# Side-chain replacements in a minibinder against a manganese transport regulator

The target is the manganese transport regulator of *Evtepia gabavorous*. Its binding site is a mostly helical surface with a short loop at one edge, and it mixes nonpolar, polar and charged side chains.

Target sequence: MKCTVSQENYLKAIYLLQIQKESVRAVDVSNYMALSKPSVSNALKKLRTERLLTVDKEKNLILTDEGLQAAREIFSRHSFFERLLIDAGVDEGQAHEDACSLEHAISRQSFAVLKDRLEGLAAQKAAD

The binder is an 82-residue helical minibinder that meets this site mainly through its second and third helices.

Starting binder sequence: SAGERQALYERSLRILREVQAQRRRELGEKVEFSEASQRRAAKAIVEFLEMNGLADPGKYTSAQLDQNIANAANLFLRRMQN

All structures and binding outcomes here are predictions drawn from modelled complexes, not measurements. Each design changes the binder and is compared with the running best, which at first is the starting sequence.

## 1. M80F

Binder M80, near the end of helix 3, rests against target I19 and Q20, and its backbone hydrogen-bonds to Q20. Replacing it with phenylalanine leaves computed binding about the same.

The ring lies against target L16 and I19 but gives up the contacts with Q20, while binder S37 gains a hydrogen bond to the backbone of that glutamine. Gains and losses may roughly cancel. The starting sequence remains the running best.

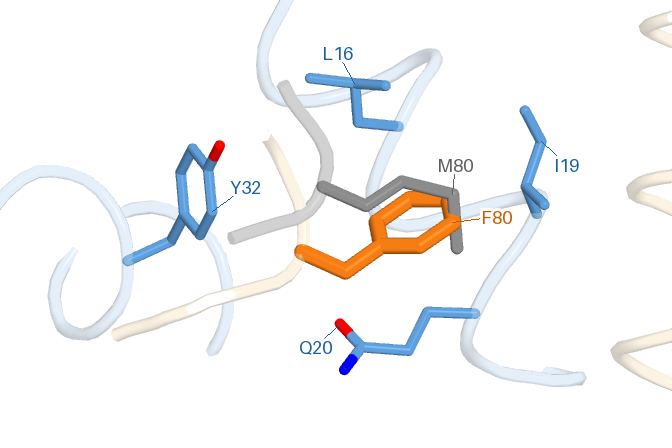
M80F is shown with the old side chain in gray, the new one in orange, and target L16, I19, Q20 and Y32 in blue. These views use one predicted model apiece and draw its polar contacts as dashes; the discussion ignores those that don't recur across predictions.

## 2. R79A

In helix 3, binder R79 touches target L16 and F75 and forms a salt bridge with target E103, while lying near the positive charge of target K12. Alanine here is predicted to improve binding.

A79 keeps the nonpolar contacts and a backbone hydrogen bond to target Y32. The E103 salt bridge disappears, as does one between binder R40 and target E22. Relief from repulsion by K12 probably outweighs these losses. R79A is carried forward in the new running best.

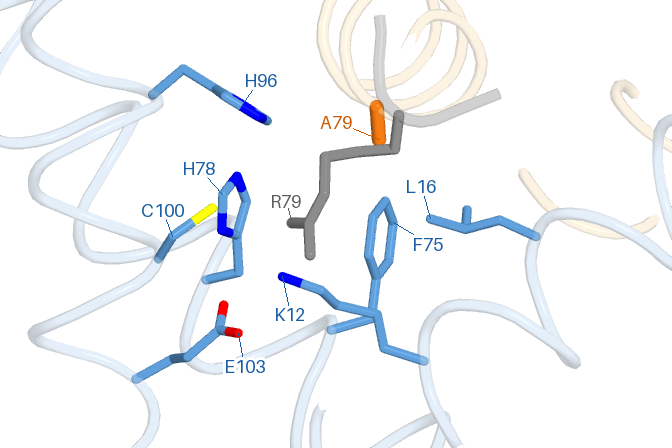
R79A is shown among target residues including K12, L16, F75 and E103.

## 3. R40A

Binder R40 extends from helix 2, lies along target I19 and hydrogen-bonds to the target backbone at Q18, I19 and Q20. With alanine in its place, computed binding goes down sharply.

A40 still touches I19, but the hydrogen bonds are gone. Arginine is well suited to the exposed carbonyl oxygens at the end of a helix, and it likely anchors this edge of the interface in a way that a methyl group cannot.

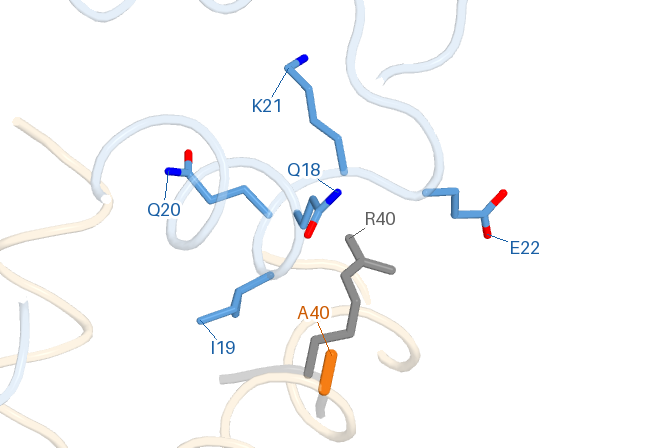
R40A appears beside the target segment from Q18 to E22.

## 4. R40W

Tryptophan now replaces the same binder arginine, with its hydrogen bonds to the target backbone. This replacement is predicted to be severely damaging.

The model gives no reliable placement for the complex, so the new contacts are unknown. Together with the alanine result, this suggests that bulk cannot stand in for the reach and hydrogen bonding of arginine. R40 stays.

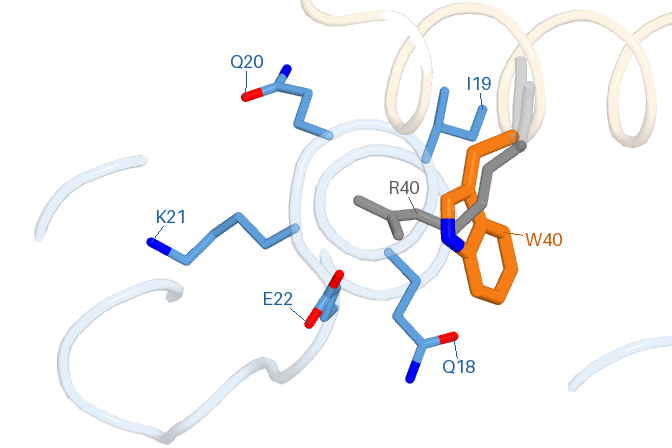
R40W is drawn with target Q18, I19, Q20, K21 and E22.

## 5. N82I

The binder's last residue, N82, sits in a loop and only grazes target Y32 and H96. Isoleucine is predicted to be tolerated, with no clear gain.

I82 settles against Y32, while binder S37 loses contact with target Q20. A nonpolar contact at a chain end may be too mobile to add much, and the replacement is not kept.

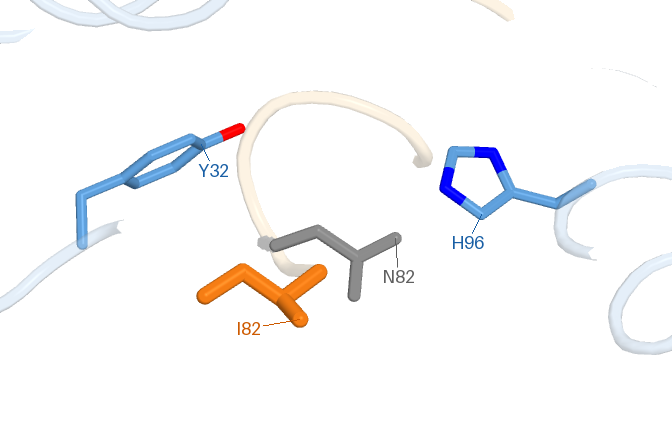
N82I is shown near target Y32 and H96.

## 6. N82Q

Glutamine lengthens binder N82 by a methylene group and preserves the amide that lies near target Y32 and H96. The modelled interaction is essentially unchanged.

Q82 also reaches Y32. Since polar and nonpolar side chains fare alike, this contact seems to contribute little. The running best keeps its asparagine.

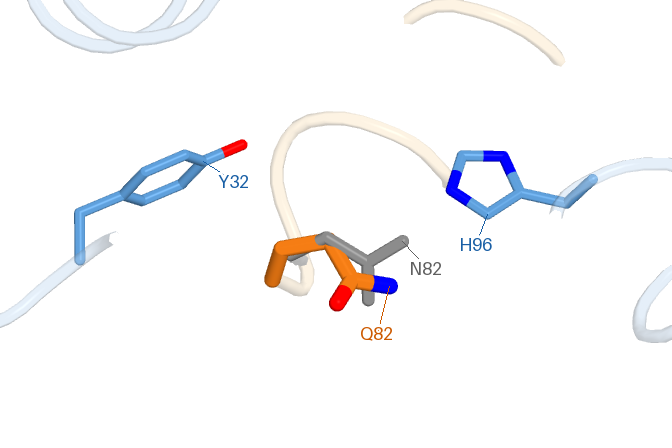
N82Q appears alongside target Y32 and H96.

## 7. M51Q

Binder M51, in helix 2, lies across target R72 and E73. Glutamine, similar in length but polar, is predicted to diminish binding.

Q51 retains the contact with R72 but not with E73. Charged residues have nonpolar stems, and methionine probably covers these more favorably than an amide, which is costly to remove from water. Methionine is retained.

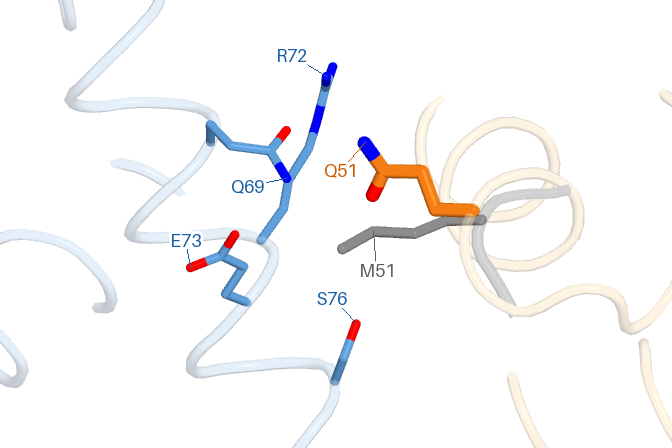
M51Q is shown with target Q69, R72, E73 and S76.

## 8. M51R

This design puts arginine where binder M51 meets target R72 and E73. The modelled interaction gets weaker.

R51 touches R72, bringing like charges together, and forms no salt bridge with E73. Repulsion likely adds to the cost of placing a polar group here, and the running best is unchanged.

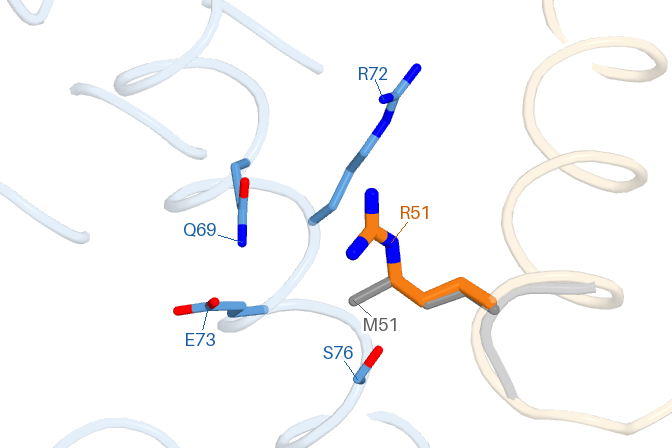
M51R is drawn against target Q69, R72, E73 and S76.

## 9. R23N

From helix 1, binder R23 forms a salt bridge with target E92. Computed binding holds steady when it becomes asparagine.

The shorter side chain has no persistent contact with the target. The salt bridge therefore appears dispensable, perhaps because binder R78 also pairs with E92. The replacement is not carried forward.

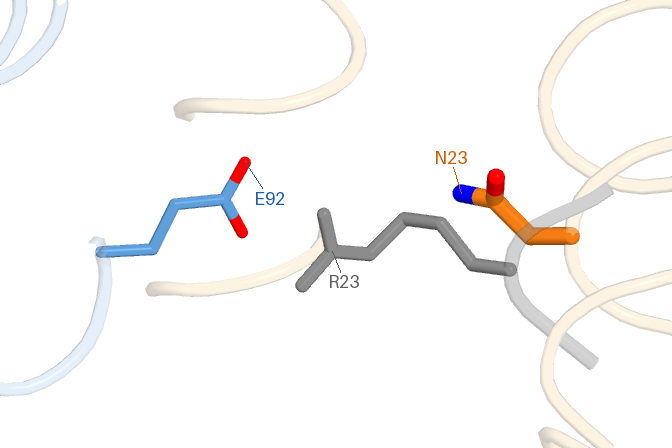
R23N is shown with target E92.

## 10. M51Y

Tyrosine brings an aromatic ring to binder position 51, where methionine contacts target R72 and E73. It is predicted to be tolerated, without displacing the running best.

Y51 leans on target S76 instead. Elsewhere, binder R78 gains contact with target E82, and binder S37 loses contact with target Q20. Set beside glutamine and arginine, tyrosine suggests that a substantial nonpolar surface matters more here than any particular partner.

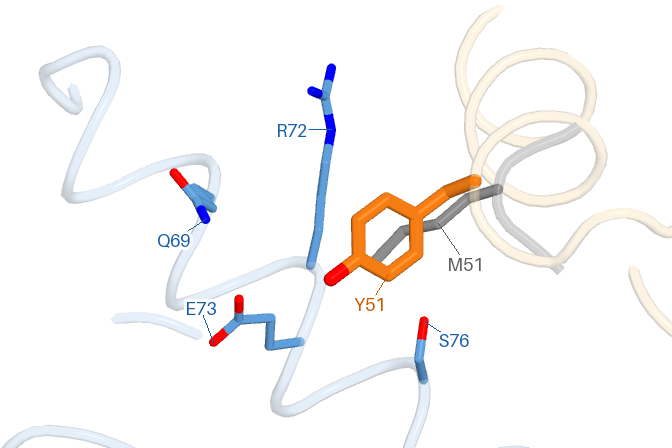
M51Y appears near target Q69, R72, E73 and S76.

## 11. L75W

Binder L75, in helix 3, sits against target F75 and S79. Enlarging it to tryptophan is predicted to impair binding.

W75 keeps those neighbors and adds contacts and hydrogen bonds with target H78 and E82, but binder A79 loses touch with target F75. The large ring may disturb how the helix seats, so a richer set of contacts need not mean a better fit. The design is set aside.

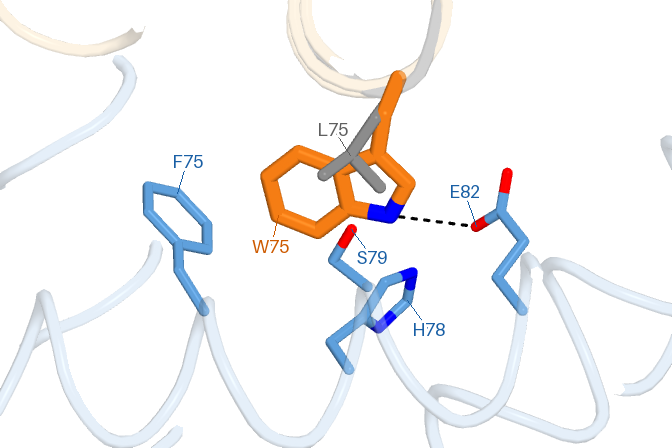
L75W is shown among target F75, H78, S79 and E82.

## 12. N82L

Leucine replaces the binder's terminal N82, which brushes target Y32 and H96. Computed binding hardly moves.

L82 makes fuller contact with both rings, yet fares no better than isoleucine or glutamine. The chain end seems largely indifferent to these side chains, and N82 remains.

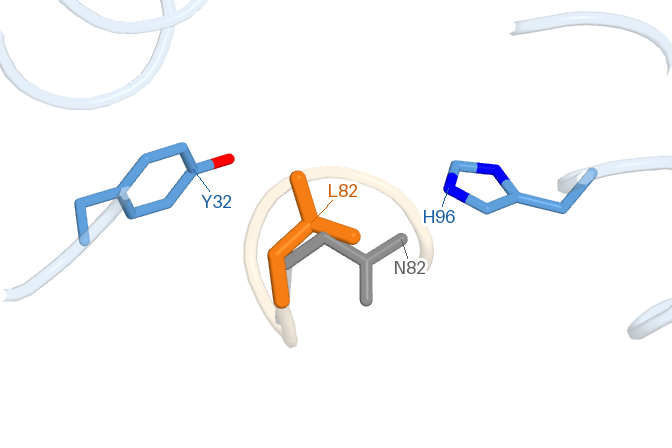
N82L is drawn with target Y32 and H96.

## 13. E47Y

Binder E47, in helix 2, lies against target R72 and forms a salt bridge with it. With tyrosine here, the modelled interaction gets much weaker.

Y47 still touches R72 and gains a hydrogen bond to target Q69, but it carries no negative charge. The charge pair is probably what makes this position valuable. E47 is kept.

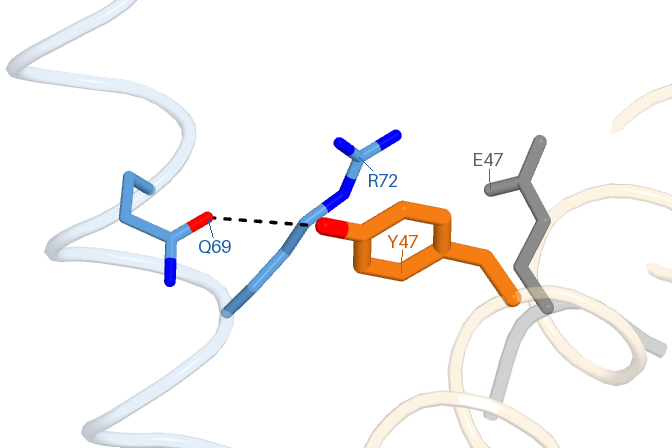
E47Y is shown beside target Q69 and R72.

## 14. F76V

The ring of binder F76, in helix 3, nestles among target Y15, I19 and F75. Valine is predicted to diminish binding greatly.

V76 reaches only target F75, and neighboring binder L75 shifts its contact from that residue to target E82. Valine likely leaves the hydrophobic patch underfilled, and its branched shape is also less favorable in a helix. The running best retains F76.

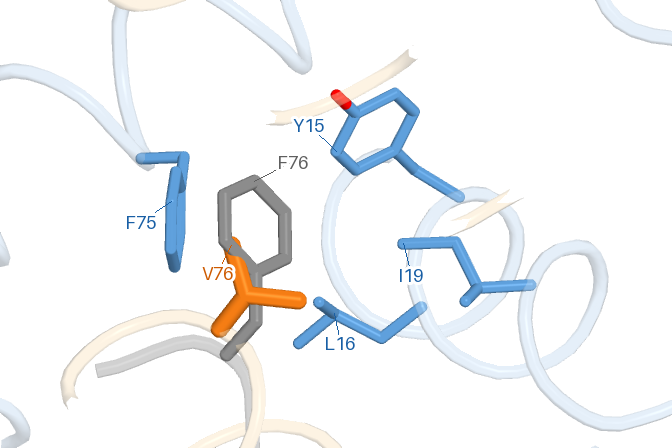
F76V appears with target Y15, L16, I19 and F75.

## 15. F33T

Binder F33 lies in the loop before helix 2 and makes only glancing contact with target Q20. Threonine has no appreciable effect on computed binding.

T33 has no lasting target contact, and binder L75 again trades target F75 for E82. Unlike binder F76, this phenylalanine appears peripheral to the interface. The replacement is not adopted.

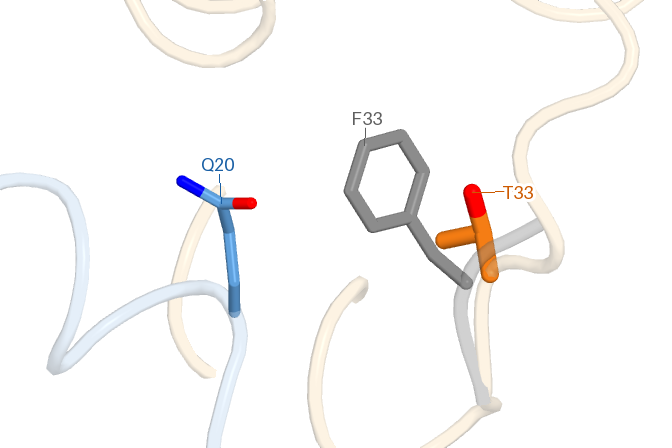
F33T is shown near target Q20.

## 16. R78P

Binder R78, late in helix 3, contacts target H96 and forms a salt bridge with target E92. Proline is predicted to be tolerated, and the running best stays as it is.

P78 loses those contacts and only skims target Q20. The backbone hydrogen bond of binder A79 moves from target Y32 to Q20, suggesting a shifted pose. Proline usually disrupts helices, but so near the chain end a rearrangement may cost little.

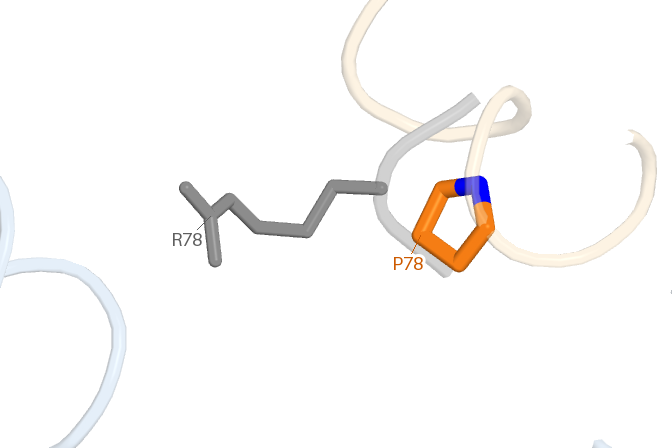
R78P is shown with the old binder laid onto the new pose and no target residue close enough to be drawn.

## 17. M80F

Phenylalanine again replaces binder M80, now in a design carrying R79A. Here the methionine touches target L16, I19 and Q20, with a backbone hydrogen bond to Q20. Computed binding goes up.

F80 loses the hydrogen bond but keeps the same neighbors, including Q20, which it does not contact in design 1. The smaller residue at binder position 79 may let the ring seat better, although the contacts alone do not settle this. The same replacement can thus fare differently in different backgrounds. R79A+M80F becomes the running best.

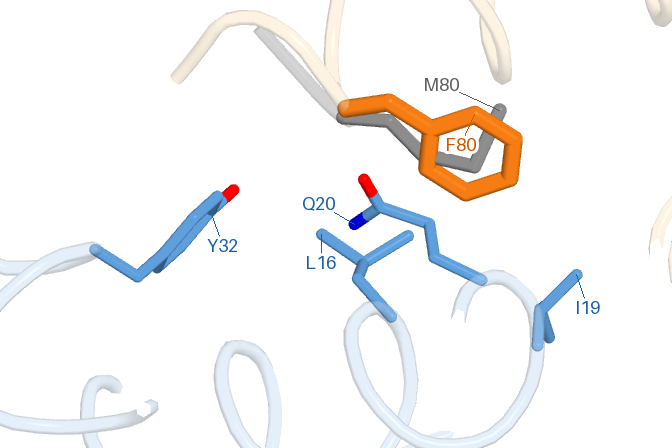
M80F is drawn with target L16, I19, Q20 and Y32.

## 18. L75S

Serine replaces binder L75, which rests on target F75 and S79. The change is predicted to boost binding.

S75 still touches target F75 and now hydrogen-bonds to target S79. Binder F48 gains contact with target S76, binder R78 with target H96, and binder R23 forms a salt bridge with target E92. A small polar side chain may both match the target serine and let the helices settle together, consistent with the opposite result for tryptophan. L75S joins the running best.

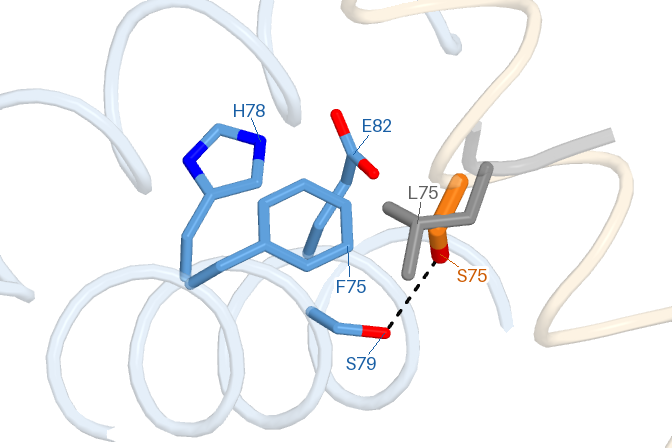
L75S is shown among target F75, H78, S79 and E82.

## The resulting design

The best design overall is L75S+R79A+M80F, whose predicted binding is far stronger than that of the starting sequence. All of its replacements lie in helix 3.

Final binder sequence: SAGERQALYERSLRILREVQAQRRRELGEKVEFSEASQRRAAKAIVEFLEMNGLADPGKYTSAQLDQNIANAANSFLRAFQN

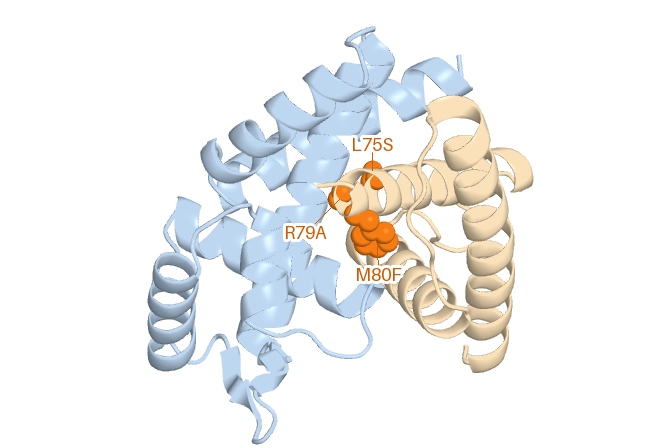
The whole final complex is shown with the target in pale blue, the binder in pale orange, and the side chains that differ from the start as orange spheres.

## What this target wants from a binder

The predictions favor arginine at binder position 40 to hydrogen-bond to the target backbone around Q18 and I19, glutamate at 47 to pair with target R72, and phenylalanine at 76 to cover the target patch formed by Y15, L16, I19 and F75. Every replacement tried at these positions greatly lowers computed binding. Binder A44, F48, N52 and N71 also contact the target, but their importance is untested.

Around these anchors, the models prefer a small polar residue at binder position 75, a small uncharged one at 79 and, with alanine at 79, an aromatic ring at 80. Position 51 suits a largely nonpolar side chain such as methionine or tyrosine. Binder positions 23, 33, 78 and 82 accept the replacements tried with little predicted effect.

The predictions argue against placing positive charge near target K12 or R72, putting a bulky ring at binder position 75, making position 51 strongly polar, or shrinking the side chain at 76.